The binder covered a mostly helical surface of a MarR family DNA-binding transcriptional regulator from Sphingomonadaceae. At its center lay a hydrophobic patch built around tryptophans, flanked by an arginine-rich helix, a loop bearing phenylalanines and a glutamate near the C-terminus.

Target sequence: MILASSREARDRPRDRERLARIMLRSRERRKHSFPSVTFGEPGWDMILQLYVAYCAGEVIDVSGLCGCTGVSKTTALRHLDRLAAQQLVERLDDSADGRRIFVQPSKTLLEQTEQWLDAASLSLDIESS

Starting minibinder, 63 residues: MKFTEAQKARVYRELEGRAEAIVRRVFAWLGLDPDDPATAMQRNGLFQDFTGRLLDRWLEANA

Structure prediction before any mutation:
Amino acid sequence: MILASSREARDRPRDRERLARIMLRSRERRKHSFPSVTFGEPGWDMILQLYVAYCAGEVIDVSGLCGCTGVSKTTALRHLDRLAAQQLVERLDDSADGRRIFVQPSKTLLEQTEQWLDAASLSLDIESS
Amino acid sequence: MKFTEAQKARVYRELEGRAEAIVRRVFAWLGLDPDDPATAMQRNGLFQDFTGRLLDRWLEANA
């Protein structure tokens, strides 16, 4: 009952990152295999990308984040604006270049993403059994 | 690949039905209403990710 919890607690962040990467990779494969199918929720795509970058200790700028969504830059920016208006992401323009704006997830977004990924992982395990 | 476009479309619709069921399990586990507009982004995103996951498995099984 209880003891395996120490290992599970240590592995949970790695499991979350792994699931997020799998979901993002599946989007690329799906685009290739079924090009006529509607897919993608740009806001959710951005959340997964930000989460993976956070886990890897990496930063991502606005242009890079928008380019990962597969929609026009104008459409991607609209979704990013919506996340920022909800205080789920933060734009930082303090770069040495001055021409780059970086995006980072808020603490609230990270916590929510962890909850969603945990629930998703459990539900996928049930489907596999 | 040995499947016609019609066959692929039927498979995709079936996988969407299964993905919908999985999404509803996620919401039930979290104690959330899957029809609440406040979580529509997460619902739609998970629906598409689960559909993609099931599609990946189908493609591997039928390669």

All structures and binding effects were computed rather than measured, and may be mistaken.

The binder's first helix ran along target residues W116 to E127, and its N-terminal end reached the target loop at F34. Its second helix covered target W44 and met target R27, R29 and R30 with polar side chains. Each mutant was built on the best design up to that point, called the baseline, and compared with it. Swap positions refer to the binder.

With R to P at position 18 and L to M at position 30, the mutant was predicted to bind far worse. In the baseline, R18 formed a salt bridge with target E127, and L30 lay against target W116 and A119. The mutant could not be placed reliably. Proline may have distorted the first helix as well as removing the charge, but the swaps were not tested separately.

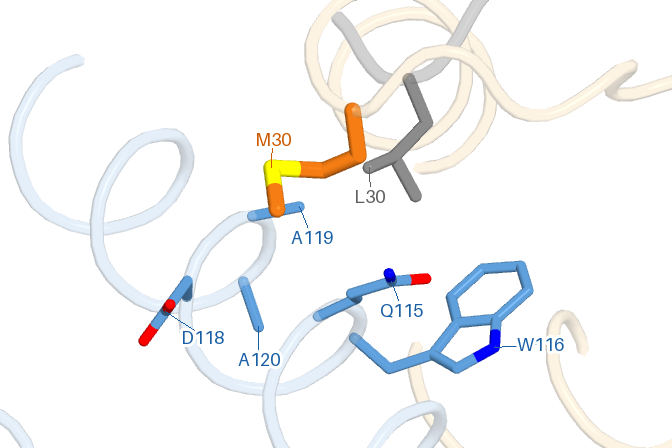
L to M at position 30, overlaid on the baseline pose near target Q115, W116 and A119, with the old side chain gray, the new one orange and target residues blue. Throughout, dashed lines are the polar contacts of just the one model drawn; the description keeps to bonds found in a majority of the models.

The mutant with I to V at position 22 was dropped for weaker predicted binding. Isoleucine had touched target S123 and E127, whereas valine reached only E127, and binder T39 also left target W116. The shorter side chain probably underfilled the space between the helices.

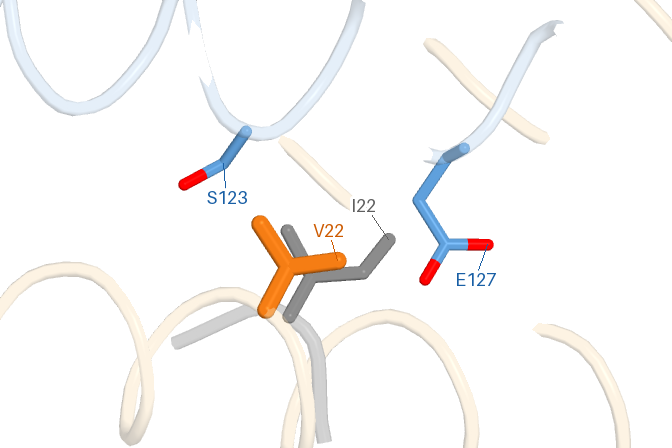
I to V at position 22, with target S123 and E127.

Swapping L to V at position 30 and Q to R at position 48 compromised predicted affinity. V30 lost target W116 and only grazed Q115 and A119. R48 kept the backbone hydrogen bond to target R30 but lost glutamine's bond to the backbone of target G40. Either loss could have contributed.

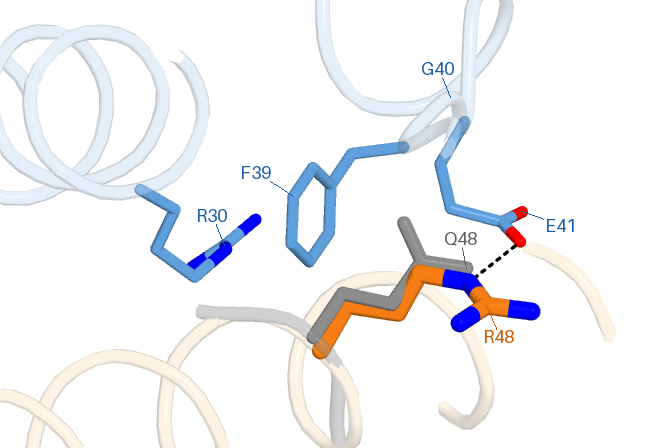
Q to R at position 48, with target R30, F39, G40 and E41.

Relative to the baseline, Q to P at position 42 gave an about equivalent binder in the predictions and was not retained. Like glutamine, proline rested against target W44 and W116, although some contacts elsewhere lapsed. Its location near the start of the second helix, where proline is more easily accommodated, may explain the tolerance.

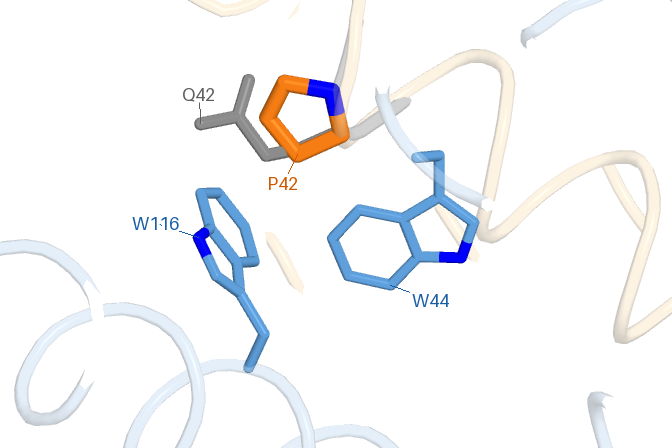
Q to P at position 42, with target W44 and W116.

The computed effect of W to I at position 29 on binding was an improvement, and this mutant became the baseline. Isoleucine kept tryptophan's contacts with target A119 and L122. Nearby, binder I22 gained target L124, while binder R25 reached target I126 and hydrogen-bonded to the backbone of S123. Removing the bulky ring may have let the first helix settle closer.

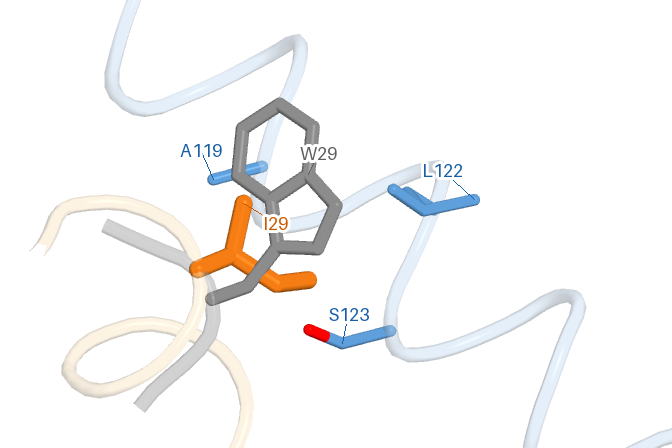
W to I at position 29, with target A119, L122 and S123.

With V to L at position 26, modelled binding was far worse. Leucine still met target W116, A119 and A120, but the backbone hydrogen bond to target S123 disappeared, and new bonds from binder G45 and Q48 to target R27 did not compensate. The longer side chain plausibly wedged apart closely fitted helices.

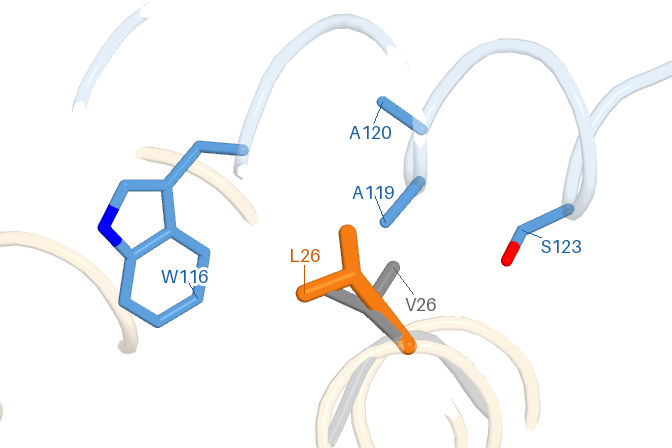
V to L at position 26, with target W116, A119, A120 and S123.

The mutant carrying R to Y at position 25 was discarded, with much poorer predicted binding. Arginine had lain along target S123 and I126, bonded to the S123 backbone and paired with target E127. No dependable pose emerged for tyrosine, whose neutral, rigid ring presumably could not reproduce that combination.

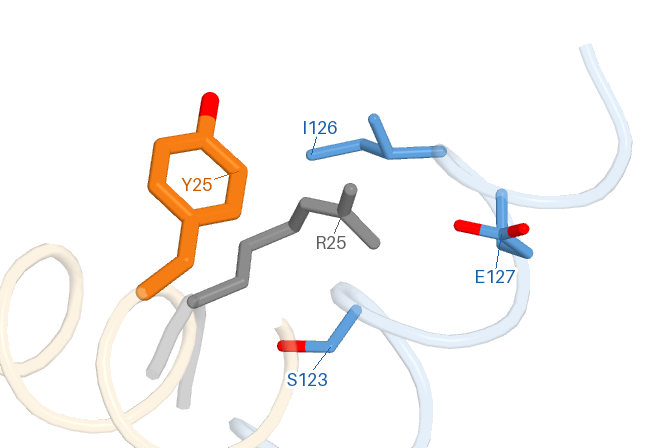
R to Y at position 25, overlaid on the baseline pose near target S123, I126 and E127.

Swapping M to V at position 41 lowered predicted affinity. Methionine had extended across target E41, G43, W44, I47 and L83, of which valine retained only G43 and W44. A long, flexible side chain appeared necessary to reach the hydrophobic I47 and L83.

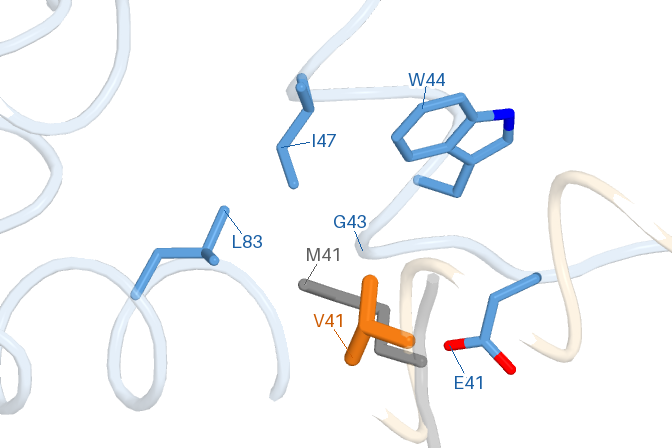
M to V at position 41, with target E41, G43, W44, I47 and L83.

Against the baseline, D to Q at position 49 was expected to make a far poorer binder. Aspartate had touched target M23, formed a salt bridge with R27 and hydrogen-bonded to W44. The mutant's placement was uncertain, suggesting that a longer, neutral amide could not stand in for the carboxylate.

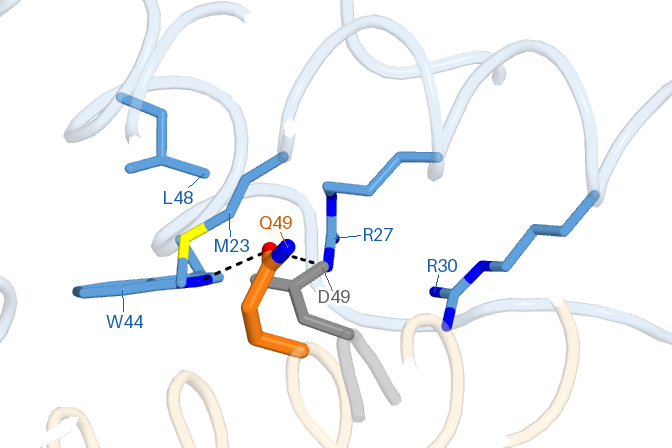
D to Q at position 49, with target M23, R27, R30 and W44.

The predicted effect of L to E at position 55 was a large reduction in binding. Leucine had sat against target R30 and F34, and the mutant found no well-defined position. Despite the neighboring arginine, placing a charge against the phenylalanine ring was probably costly.

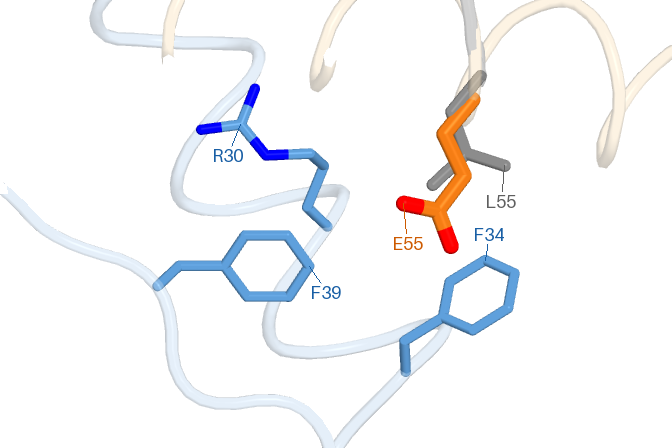
L to E at position 55, overlaid on the baseline pose near target R30, F34 and F39.

With A to L at position 9, the mutant was predicted to bind better, and the swap joined I29 in the baseline. Alanine had made no consistent contact, whereas leucine reached target F34. Binder E5 also gained target F34 and P35, and binder Y12 gained target R30, although binder N44 eased away from target E41. The larger hydrophobic side chain likely helped seat this end of the helix on the loop.

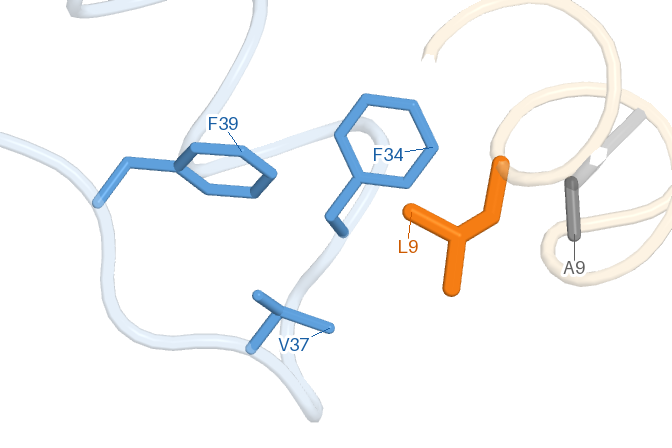
A to L at position 9, with the earlier binder overlaid on the new pose near target F34, V37 and F39.

The mutant with L to V at position 30 alone was dropped for weaker computed binding. Leucine had spanned target Q115, W116 and A119, but valine held only W116, and binder T39 lost that tryptophan. Reduced reach could therefore also account for the earlier result with R48, leaving that arginine's own effect unresolved.

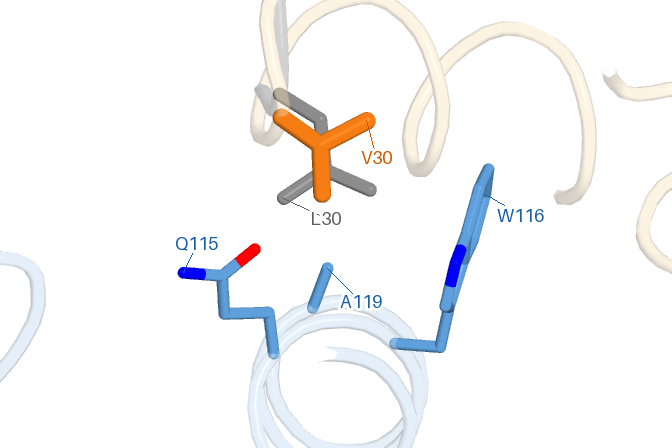
L to V at position 30, with target Q115, W116 and A119.

Swapping D to F at position 49 severely compromised predicted affinity. In this baseline, aspartate paired with target R27 and R30 and hydrogen-bonded to W44. Phenylalanine gave up these bonds and lay among target L19, I22, M23, S26 and L124, while binder E5 and L9 lost their contacts with the target loop. As with glutamine, the result pointed to a need for the carboxylate, which extra nonpolar contact did not replace.

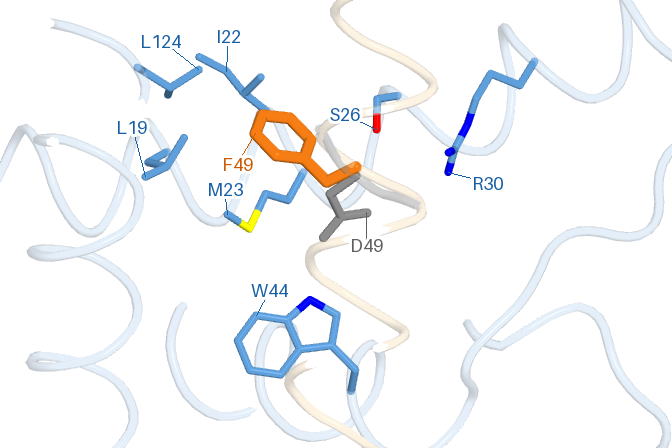
D to F at position 49, with target L19, I22, M23, S26, R30, W44 and L124.

Relative to the baseline, G to L at position 45 with L to Y at position 46 made a far poorer predicted binder. G45 had only brushed target R27, E41 and W44, while L46 rested on target W44 and W116. The mutant had no trustworthy pose. Crowding at the center of the interface seemed likely, though neither swap could be singled out.

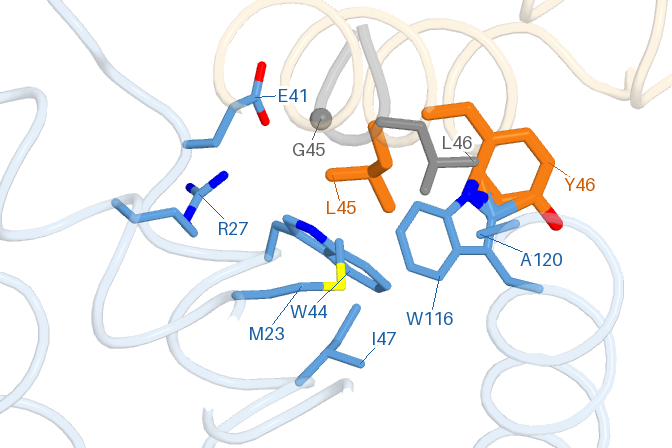
G to L at position 45 and L to Y at position 46, with target R27, E41, W44 and W116.

The modelled effect of Y to L at position 12 with N to G at position 44 was a reduction in binding. Tyrosine had contacted target R30, F34 and F39, whereas leucine met F34 and V37, and binder D49 lost its salt bridge to target R30. Position 44 only skimmed target E41 in either form. Poorer coverage of the loop or a helix loosened by glycine could have been responsible.

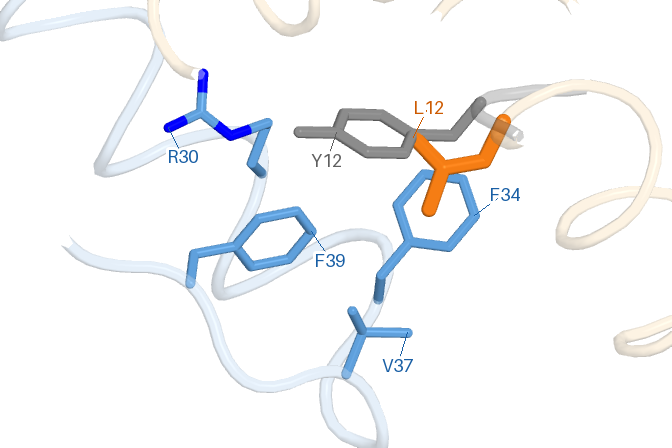
Y to L at position 12, with target R30, F34, V37 and F39.

With I to L at position 22 and R to I at position 53, predicted binding improved, and both swaps entered the baseline. L22 kept target S123, L124 and E127 and added a backbone hydrogen bond to S123. Position 53 shifted from target L124 to target I22, a suitable nonpolar partner for isoleucine, and binder G52 gained a backbone bond to target S26. However, binder R25 and D49 lost their salt bridges to target E127 and R30, respectively, and binder V26 lost its bond to target S123. These mixed changes did not reveal which swap produced the gain.

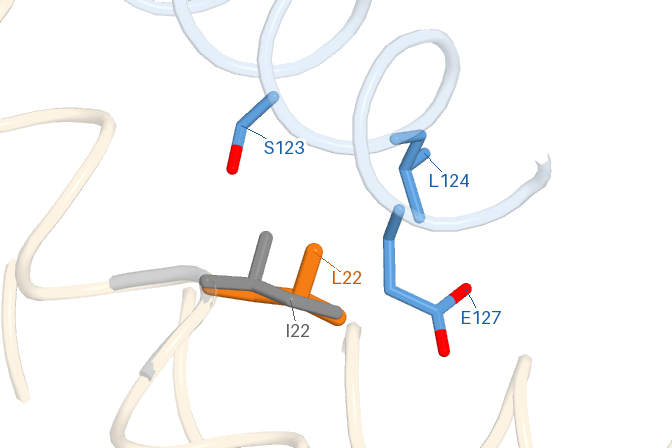
I to L at position 22, with target S123, L124 and E127.

The mutant combining R to Y at position 25 and I to T at position 53 was rejected, with far weaker predicted binding. R25 had engaged target S123 and I126, and I53 had touched target I22, but the new side chains could not be located with confidence. Y25 had already been damaging alone, so threonine's share remained unknown.

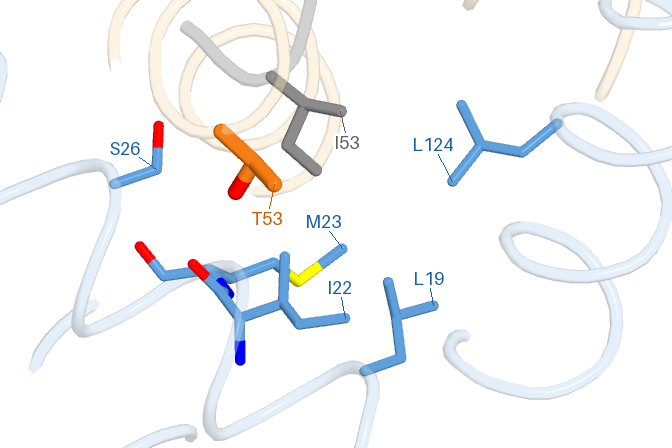
I to T at position 53, overlaid on the baseline pose near target L19, I22, M23 and L124.

The best design carried A to L at position 9, I to L at position 22, W to I at position 29 and R to I at position 53. It was predicted to bind far better than the start, and its interface was modelled with confidence.

Final sequence: MKFTEAQKLRVYRELEGRAEALVRRVFAILGLDPDDPATAMQRNGLFQDFTGILLDRWLEANA

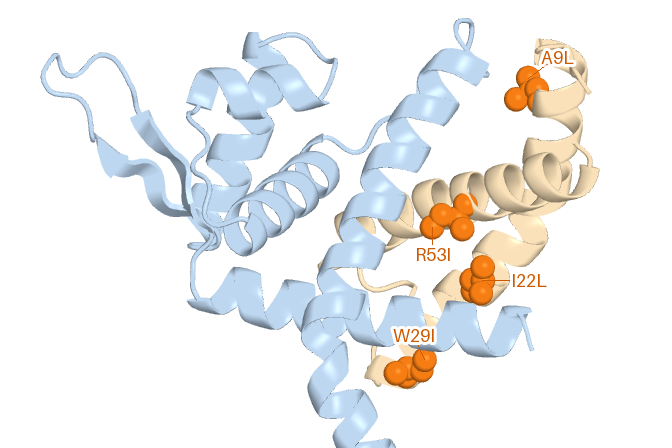
The final complex, with the target pale blue, the binder pale orange and side chains that differ from the start as orange spheres.

Overall, the predictions favored hydrophobic side chains sized to each site. Along the target's C-terminal helix, these were leucine at binder positions 22 and 30, a compact valine at 26 and isoleucine rather than tryptophan at 29. Binder L9, Y12 and L55 covered target F34, and the long M41 reached past target W44 to I47 and L83. Binder G45, L46 and I53 also belonged to the favored arrangement, although the evidence for them, as for Y12 and L22, came from paired swaps.

Among polar residues, the predictions favored aspartate at binder position 49, facing target R27 and W44, and arginine at 25, beside target S123 and I126. They disfavored shortening positions 22, 30 or 41 to valine, enlarging 26, placing tyrosine at 25, removing the charge at 49 or introducing a negative one at 55. With less certainty, they also argued against proline within the first helix and added bulk at positions 45 and 46.